# Mutating a minibinder against eukaryotic translation initiation factor 1

The starting design is a 76-residue minibinder that sets three strands and their loops against eukaryotic translation initiation factor 1 from Dictyostelia.

Target: MSSIQNLNSADPFAEDSNLGGDSGISYVHIRIFQRSGRKAVTTVEGLPPKIDLKKILKHLKKSLNCNGNIVEEENLGMIIKLQGDKRKEIALFLIEEKISQKPSIKIHGF

Starting binder: ETIIEKFYRVFELLKEKLPNNDIDIWENKDDKKVISISMDEEEMMFVNVVIEDGELVLTGDDKEDFEELFKYLLAQ

Backbone model:
């Protein structure tokens, strides 16, 4: 017979983490690494398995005018690596081409 | 031999001489062909061969360490 009176503090992240249904969506992770000589590398992991990564890499290298490759990581699968900090550009590309949606993209800093 | 034929011949020679390096051809934003040789996969360091003014030219990271091989390939 107890009622909860504290309705002022809502944490939407806590409630969203309880629902589970939307957490079935695969996340795309975009990360940056700073290497020697102030060189940055951007990685993209978690792209949908039906996506042709070679075509994506070809497009990104051309449009962003940088080198890159696809690397297989044991625990991460196939990832795309690009020279430079291309985090924003890659996220926009994925959204514009409907390869992923903004809520499913996690952009990480260093 | 045209410069395009030389470009592709150098690409094949590079693959032969550097079998453990990732070597690829791509087009940049200006629709120009680029040969890229991965010199360090973790640091993402590349040497490139491009066509400039009718000649093959090296660009990219640490190209100075690559110049002797490049001169040899151009002489083939």
């Amino acid at each position: 017979m107890s009622s909860i009176q504290n309705l002022n503090s809502a944490d939407p992240f806590a409630e969203d983490s309880n629902l589970g249904g939307d957490s079935g969506i695969s996340y795309v992770h975009i990360r940056i690494f700073q290497r020697s000589g102030r060189k940055a590398v951007t990685t993209v992991e978690g792209l949908p398995p039906k996506i042709d990564l070679k075509k994506i890499l070809k497009h990104l290298k051309k449009s962003l005018n940088c080198n890159g490759n696809i690397v297989e990581e044991e625990n991460l699968g196939m990832i795309i690596k690009l020279q430079g900090d291309k985090r924003k550009e890659i996220a926009l590309f994925l959204i514009e081409e409907k390869i992923s949606q903004k809520p499913s993209i996690k952009i990480h800093g260093f | 031999e045209t410069i395009i034929e030389k470009f592709y011949r150098v690409f094949e020679l590079l693959k032969e001489k550097l079998p453990n390096n990732d070597i690829d051809i791509w087009e940049n934003k200006d629709d120009k062909k680029v040969i890229s040789i991965s010199m360090d996969e973790e640091e993402m360091m590349f040497v490139n061969v491009v066509i400039e003014d009718g000649e093959l030219v090296l660009t990219g990271d640490d190209k100075e360490d690559f110049e002797e091989l490049f001169k040899y390939l151009l002489a083939q």

In the middle of the interface, binder F46 rests on target N67, G68 and Q83, flanked by binder W26 and M44. Acidic binder residues pair with target K61 and K62 on a helix at one side, and with target R35 and K39 at the other. All structures and outcomes here come from prediction, not measurement. Each mutant is made from the best binder so far, called the working design.

## W26I+F46H

Set against the starting design, W26I+F46H is predicted to be a far weaker binder. Both original rings touch target N67, and W26 also reaches target K61 and C66. The mutant cannot be placed reliably. Lost aromatic packing is a plausible cause, though either mutation could be responsible.

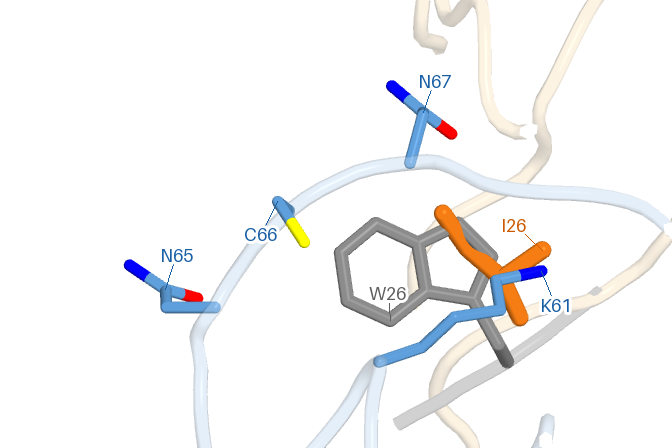
W26I laid onto the earlier pose near target K61, C66 and N67, with the old side chain gray, the new one orange and target residues blue. Throughout, dashed lines are the polar contacts of just the one model drawn; the text counts only contacts that most of the models share.

## L18V+D22E+I25A+W26F

Predicted affinity improves with L18V+D22E+I25A+W26F, which becomes the working design. F26 lies against target K61 and K62, giving up tryptophan's hydrogen bond to target N67. E22 reaches target N69, while positions 18 and 25 make no lasting contact.

The pose also shifts. Binder I37 gains a backbone hydrogen bond to target N67, binder S36 switches from target N67 to K61, and the salt bridges to target K62 disappear. The smaller ring may permit this new seating, but no mutation is isolated.

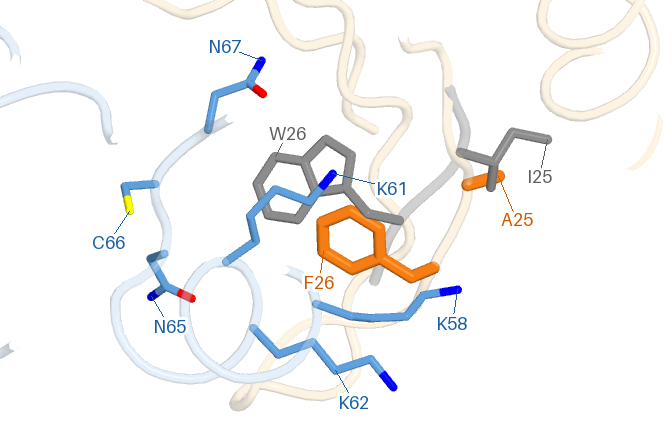
W26F and I25A, shown with target K61, K62 and N67.

## N48H+D62Y

With N48H+D62Y, the modelled complex seems much more loosely bound. In the working design, N48 hydrogen-bonds to target N67 and D62 pairs with target R35 and K39. Histidine changes the hydrogen-bonding geometry and tyrosine removes the charge, but there is no dependable pose to show which matters.

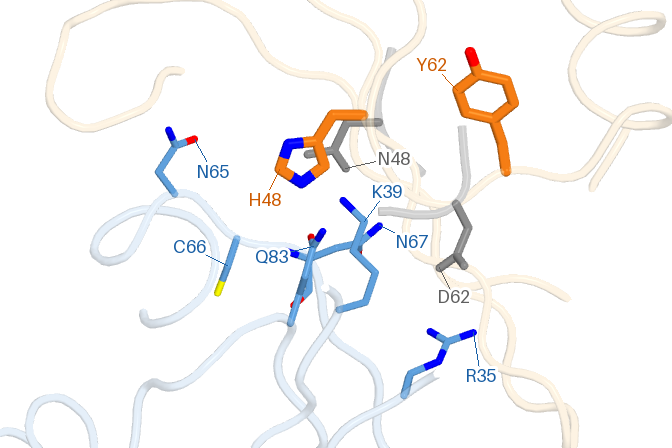
N48H and D62Y near target N67, R35 and K39.

## K29E+M44G

The computed verdict on K29E+M44G is that it strongly destabilizes binding. K29 normally leans on target S63 and N65 and bonds backbone to backbone with target K62, while M44 covers target N69 and K81. The mutant's placement is uncertain. Glycine probably costs packing and loosens the loop, and the charge reversal may add to that.

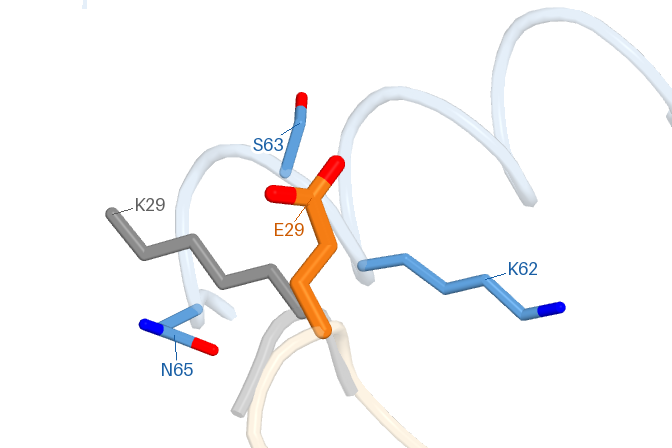
K29E beside target K62, S63 and N65.

## D24P+I37L+F46V

According to the prediction, D24P+I37L+F46V makes the binder far worse at holding the target. No convincing pose emerges. Proline cannot keep D24's salt bridges to target K58 and K61, and valine is probably too short to span target N67, G68, L82 and Q83 as F46 does. I37 bonds through its backbone, which leucine could in principle also do.

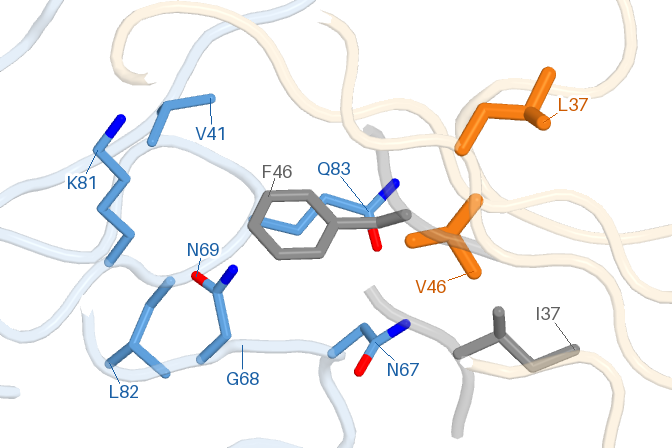
F46V and I37L, shown with target N67, G68, L82 and Q83.

## E22Y+D30S+F46L

The E22Y+D30S+F46L mutant is expected to bind much more weakly than the working design. It alters E22's contact with target N69, D30's hydrogen bond to target N65 and the central phenylalanine. Leucine is hydrophobic but lacks a flat face, so shape may matter at 46, although no trustworthy structure supports that reading.

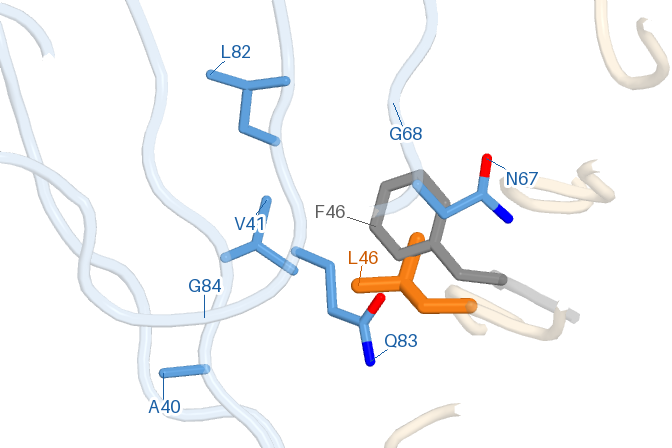
F46L among target V41, N67, G68 and Q83.

## D30T+V47H

Predicted affinity falls sharply with D30T+V47H. Beforehand, D30 bonds to target N65 and the V47 backbone to target N67; afterwards, the binder has no clear placement. A polar histidine might unsettle the strand that also carries binder F46 and N48.

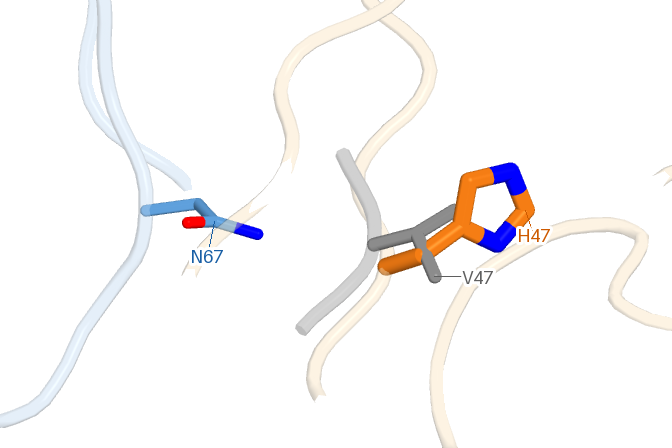
V47H beside target N67.

## N28Q+D61N+D62N

With N28Q+D61N+D62N, the computed complex looks far looser. N28 had bonded to target N65, D61 to target K39 and Q83, and D62 to target R35 and K39. The new contacts cannot be read. Asparagine keeps aspartate's size without its charge, which suggests lost attraction, though lengthening residue 28 could contribute.

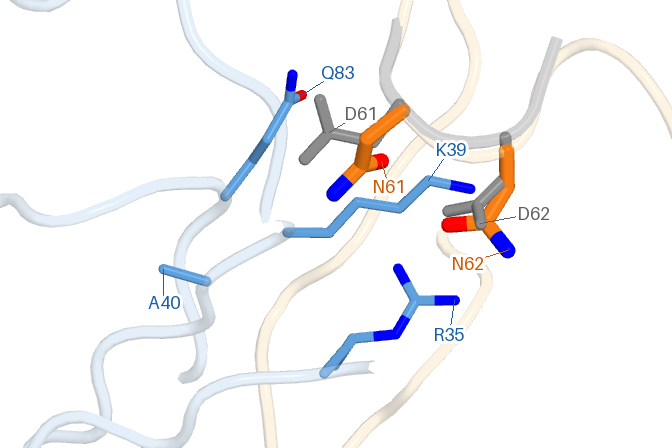
D61N and D62N laid onto the earlier pose near target R35, K39 and Q83.

## F26W+N28E+D62W

F26W+N28E+D62W comes out as heavily destabilizing for predicted binding. It changes the ring against target K61 and K62, the hydrogen-bond partner of target N65 and the acid facing target R35 and K39, leaving no reliable pose. The starting design docks with W26, so I suspect the other mutations, although tryptophan may not suit the shifted seating.

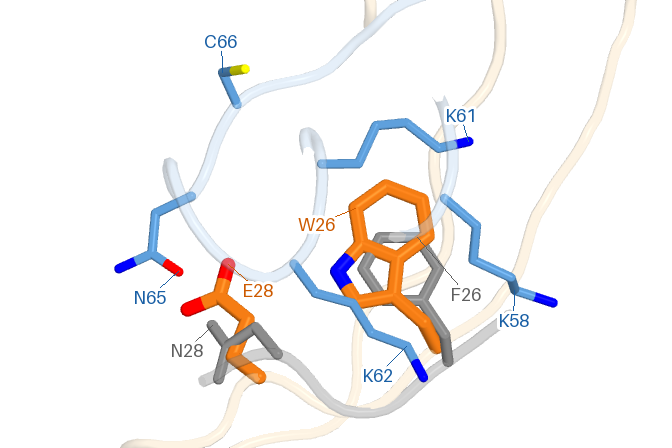
F26W and N28E laid onto the earlier pose near target K61, K62 and N65.

## N28D+E43S

The prediction has N28D+E43S holding the target less well. D28 only grazes target K62 and N65, losing the hydrogen bond, and S43 offers nothing in place of the salt bridge to target R35. Binder K29, M44 and D61 also lose interactions, so the cost seems spread across the interface.

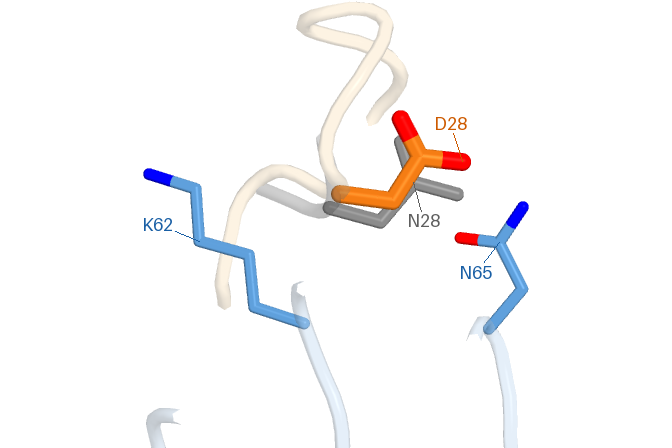
N28D beside target K62 and N65.

## E22T+A25P+E43P+F70K

Compared with the working design, E22T+A25P+E43P+F70K is a far weaker predicted binder. E22 had touched target N69 and E43 had paired with target R35; the mutant's contacts are unresolved. Binder A25 and F70 have no steady target partners, but a proline in a strand and a charge replacing a helix's hydrophobic residue could both damage the fold.

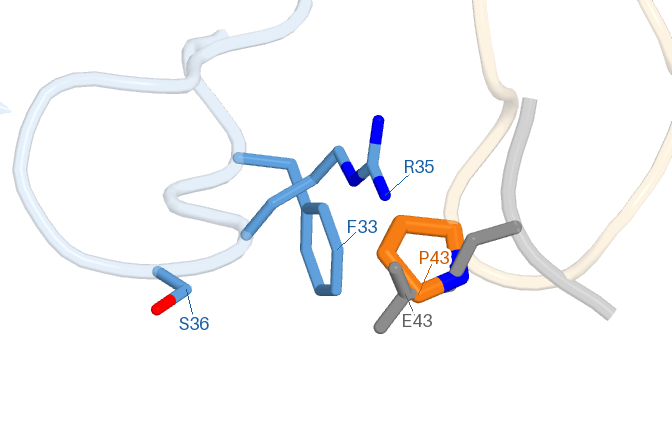
E43P near target F33, R35 and S36.

## E41K+E43P

Computed affinity rises with E41K+E43P, and both mutations are carried forward. P43 trades the salt bridge for packing against target F33 and R35, while residue 41 stays out of contact. Binder N21 and S38 gain backbone hydrogen bonds to target N69, though binder D61 loses its bond to target Q83.

Proline may stiffen the loop in a useful shape, with K41 possibly helping. E43P also appears in the previous mutant, whose decline therefore probably reflects the accompanying mutations.

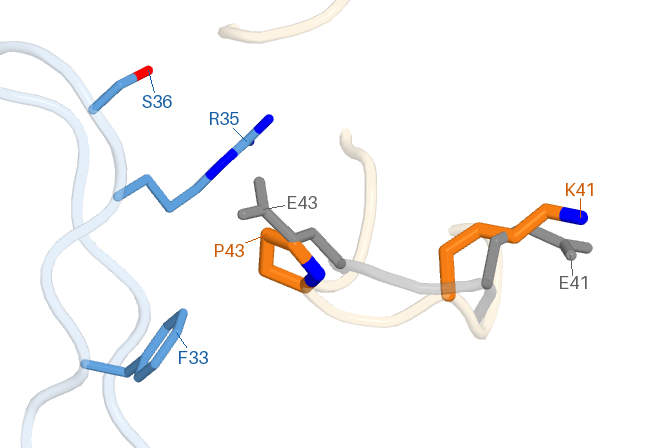
E43P and E41K, shown with target F33, R35 and S36.

## D31G+K32N+S38A

With D31G+K32N+S38A, the modelled complex seems more tightly bound, and this becomes the working design. A38 gives up serine's side-chain hydrogen bonds to target G68 and N69 but nestles against both, keeping its backbone bond to the latter. A methyl group may suit this close approach better than a hydroxyl. Positions 31 and 32 make no regular target contact, but could act through the binder's shape.

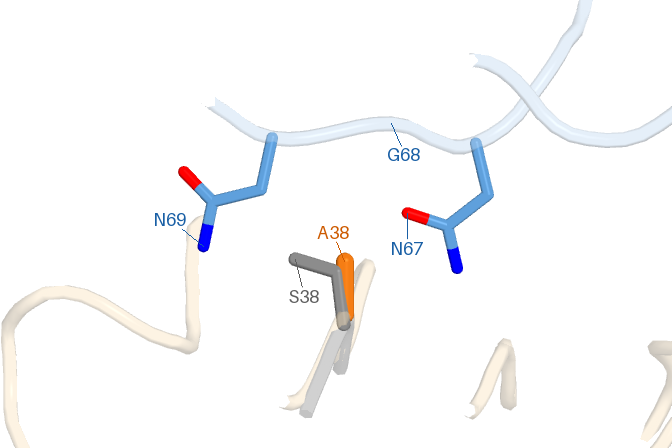
S38A beside target N67, G68 and N69.

## E22D+A38F+D62T

The predicted effect of E22D+A38F+D62T is a large destabilization of binding. Yet F38 spreads over target N67, G68, N69 and K81, D22 bonds to target N69, and new salt bridges form elsewhere. Against that, T62 loses the salt bridge to target R35, binder P43 leaves the same arginine, and binder M44 leaves target N69 and V71. These losses apparently outweigh the gains, perhaps because the bulky ring displaces the neighboring loop.

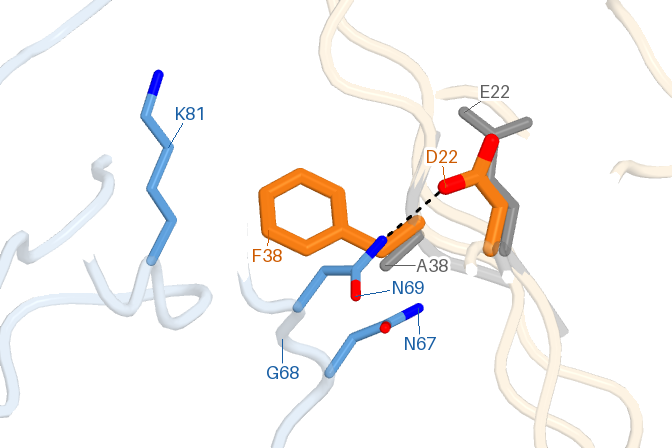
A38F and E22D near target N67, G68, N69 and K81.

## F26I+S36D+D40A

According to the prediction, F26I+S36D+D40A leaves the binder about as good at holding the target, and it is not adopted. I26 only brushes target K61, and A40 scarcely reaches target V71, but D36 turns a hydrogen bond with target K61 into a salt bridge. Contacts also rearrange around target N65, and binder N48 loses its bond to target N67. The new charge pair may offset the losses.

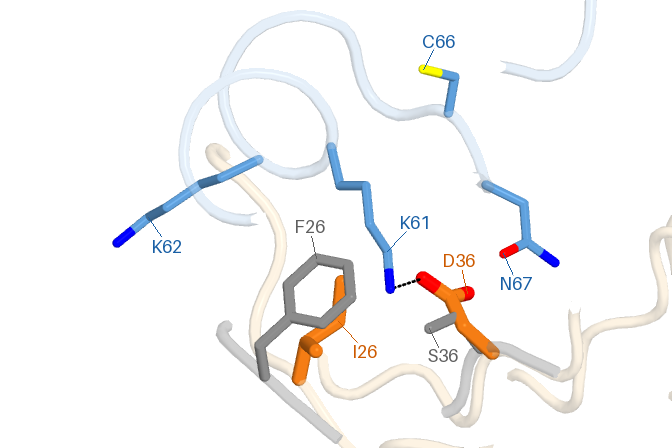
S36D and F26I near target K61, K62 and N67.

## F26Y+P43E+M44E+I51V

Expected affinity drops steeply with F26Y+P43E+M44E+I51V. With no credible pose, my main suspect is M44E, which puts a charge where methionine lies across target N69, V71 and K81. The mutant also removes the proline against target R35 and adds a hydroxyl by target K61 and K62. Binder I51 has no persistent contact to lose.

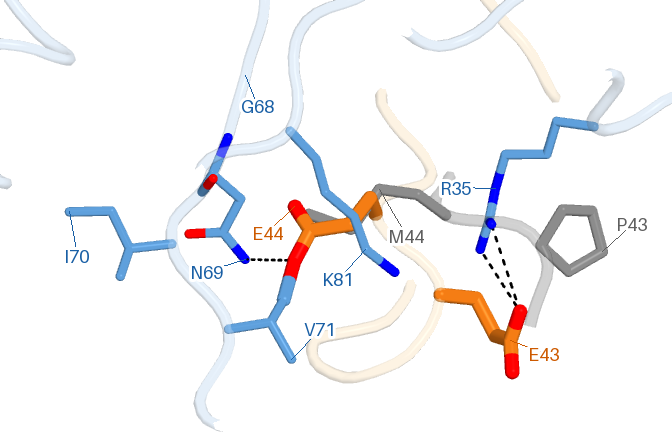
M44E and P43E, shown with target R35, N69, V71 and K81.

## K29V+F46D+D62E

With K29V+F46D+D62E, the predicted complex is much looser. F46 covers target V41, N67, G68, L82 and Q83, where burying a carboxylate should be costly. The mutant has no settled placement, so effects of V29 near target N65 and the longer E62 near target R35 cannot be separated out.

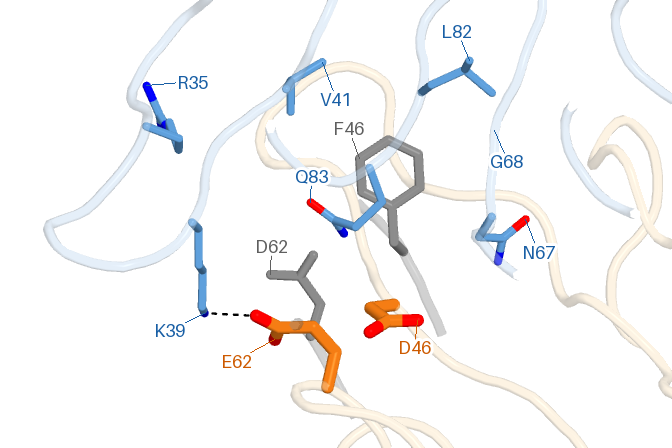
F46D and D62E near target R35, V41, N67 and Q83.

## D61A+D62S

D61A+D62S is computed to destabilize binding severely. D61 normally sits against target K39 and Q83, and D62 pairs with target R35. The mutant cannot be positioned with confidence, but both mutations lie in one loop, making this the clearest sign that its acidic pair matters.

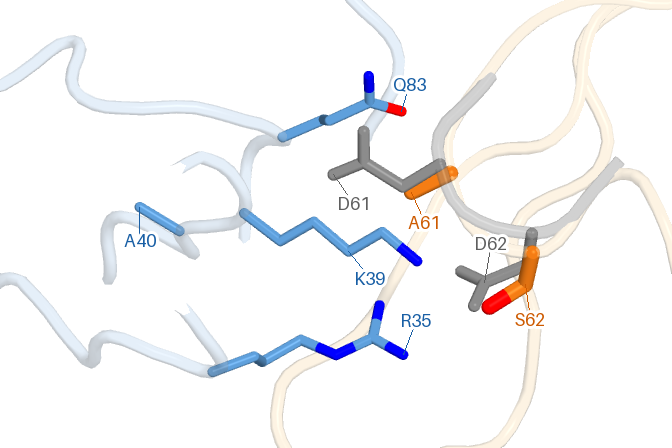
D61A and D62S laid onto the earlier pose near target R35, K39 and Q83.

## The resulting design and what the target wants

The best design carries L18V+D22E+I25A+W26F+D31G+K32N+S38A+E41K+E43P. It is predicted to bind far better than the start, with a confidently modelled interface.

Final binder: ETIIEKFYRVFELLKEKVPNNEIDAFENKDGNKVISIAMDKEPMMFVNVVIEDGELVLTGDDKEDFEELFKYLLAQ

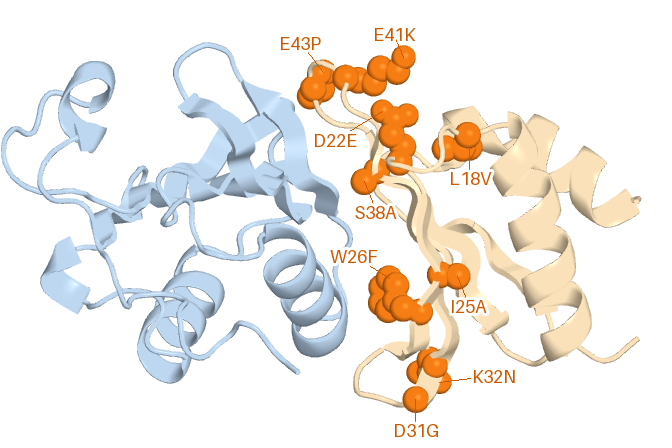
The final complex, with the target pale blue, the binder pale orange and side chains that differ from the start as orange spheres.

The predictions favor a close fit along target N67 to N69, held by backbone hydrogen bonds from binder positions 21, 37, 38 and 47. Around these, they favor phenylalanine at 46, a flexible hydrophobic methionine at 44 and a small residue at 38. Facing target R35 and K39, they favor aspartates at binder 61 and 62, plus proline at 43 when paired with K41.

The side facing target K61 and K62 looks more adaptable: binder F26 serves, but isoleucine does about as well alongside D36 and A40. Nearby, the polar binder residues N28, K29 and D30 hold target N65.

The predictions disfavor every mutant that replaces binder F46 or D62, even conservatively. They also argue against glycine or an acid at 44, bulk at 38, histidine at 47 and proline in the first strand. All of these mutations come in combinations, so each single-position preference remains an inference.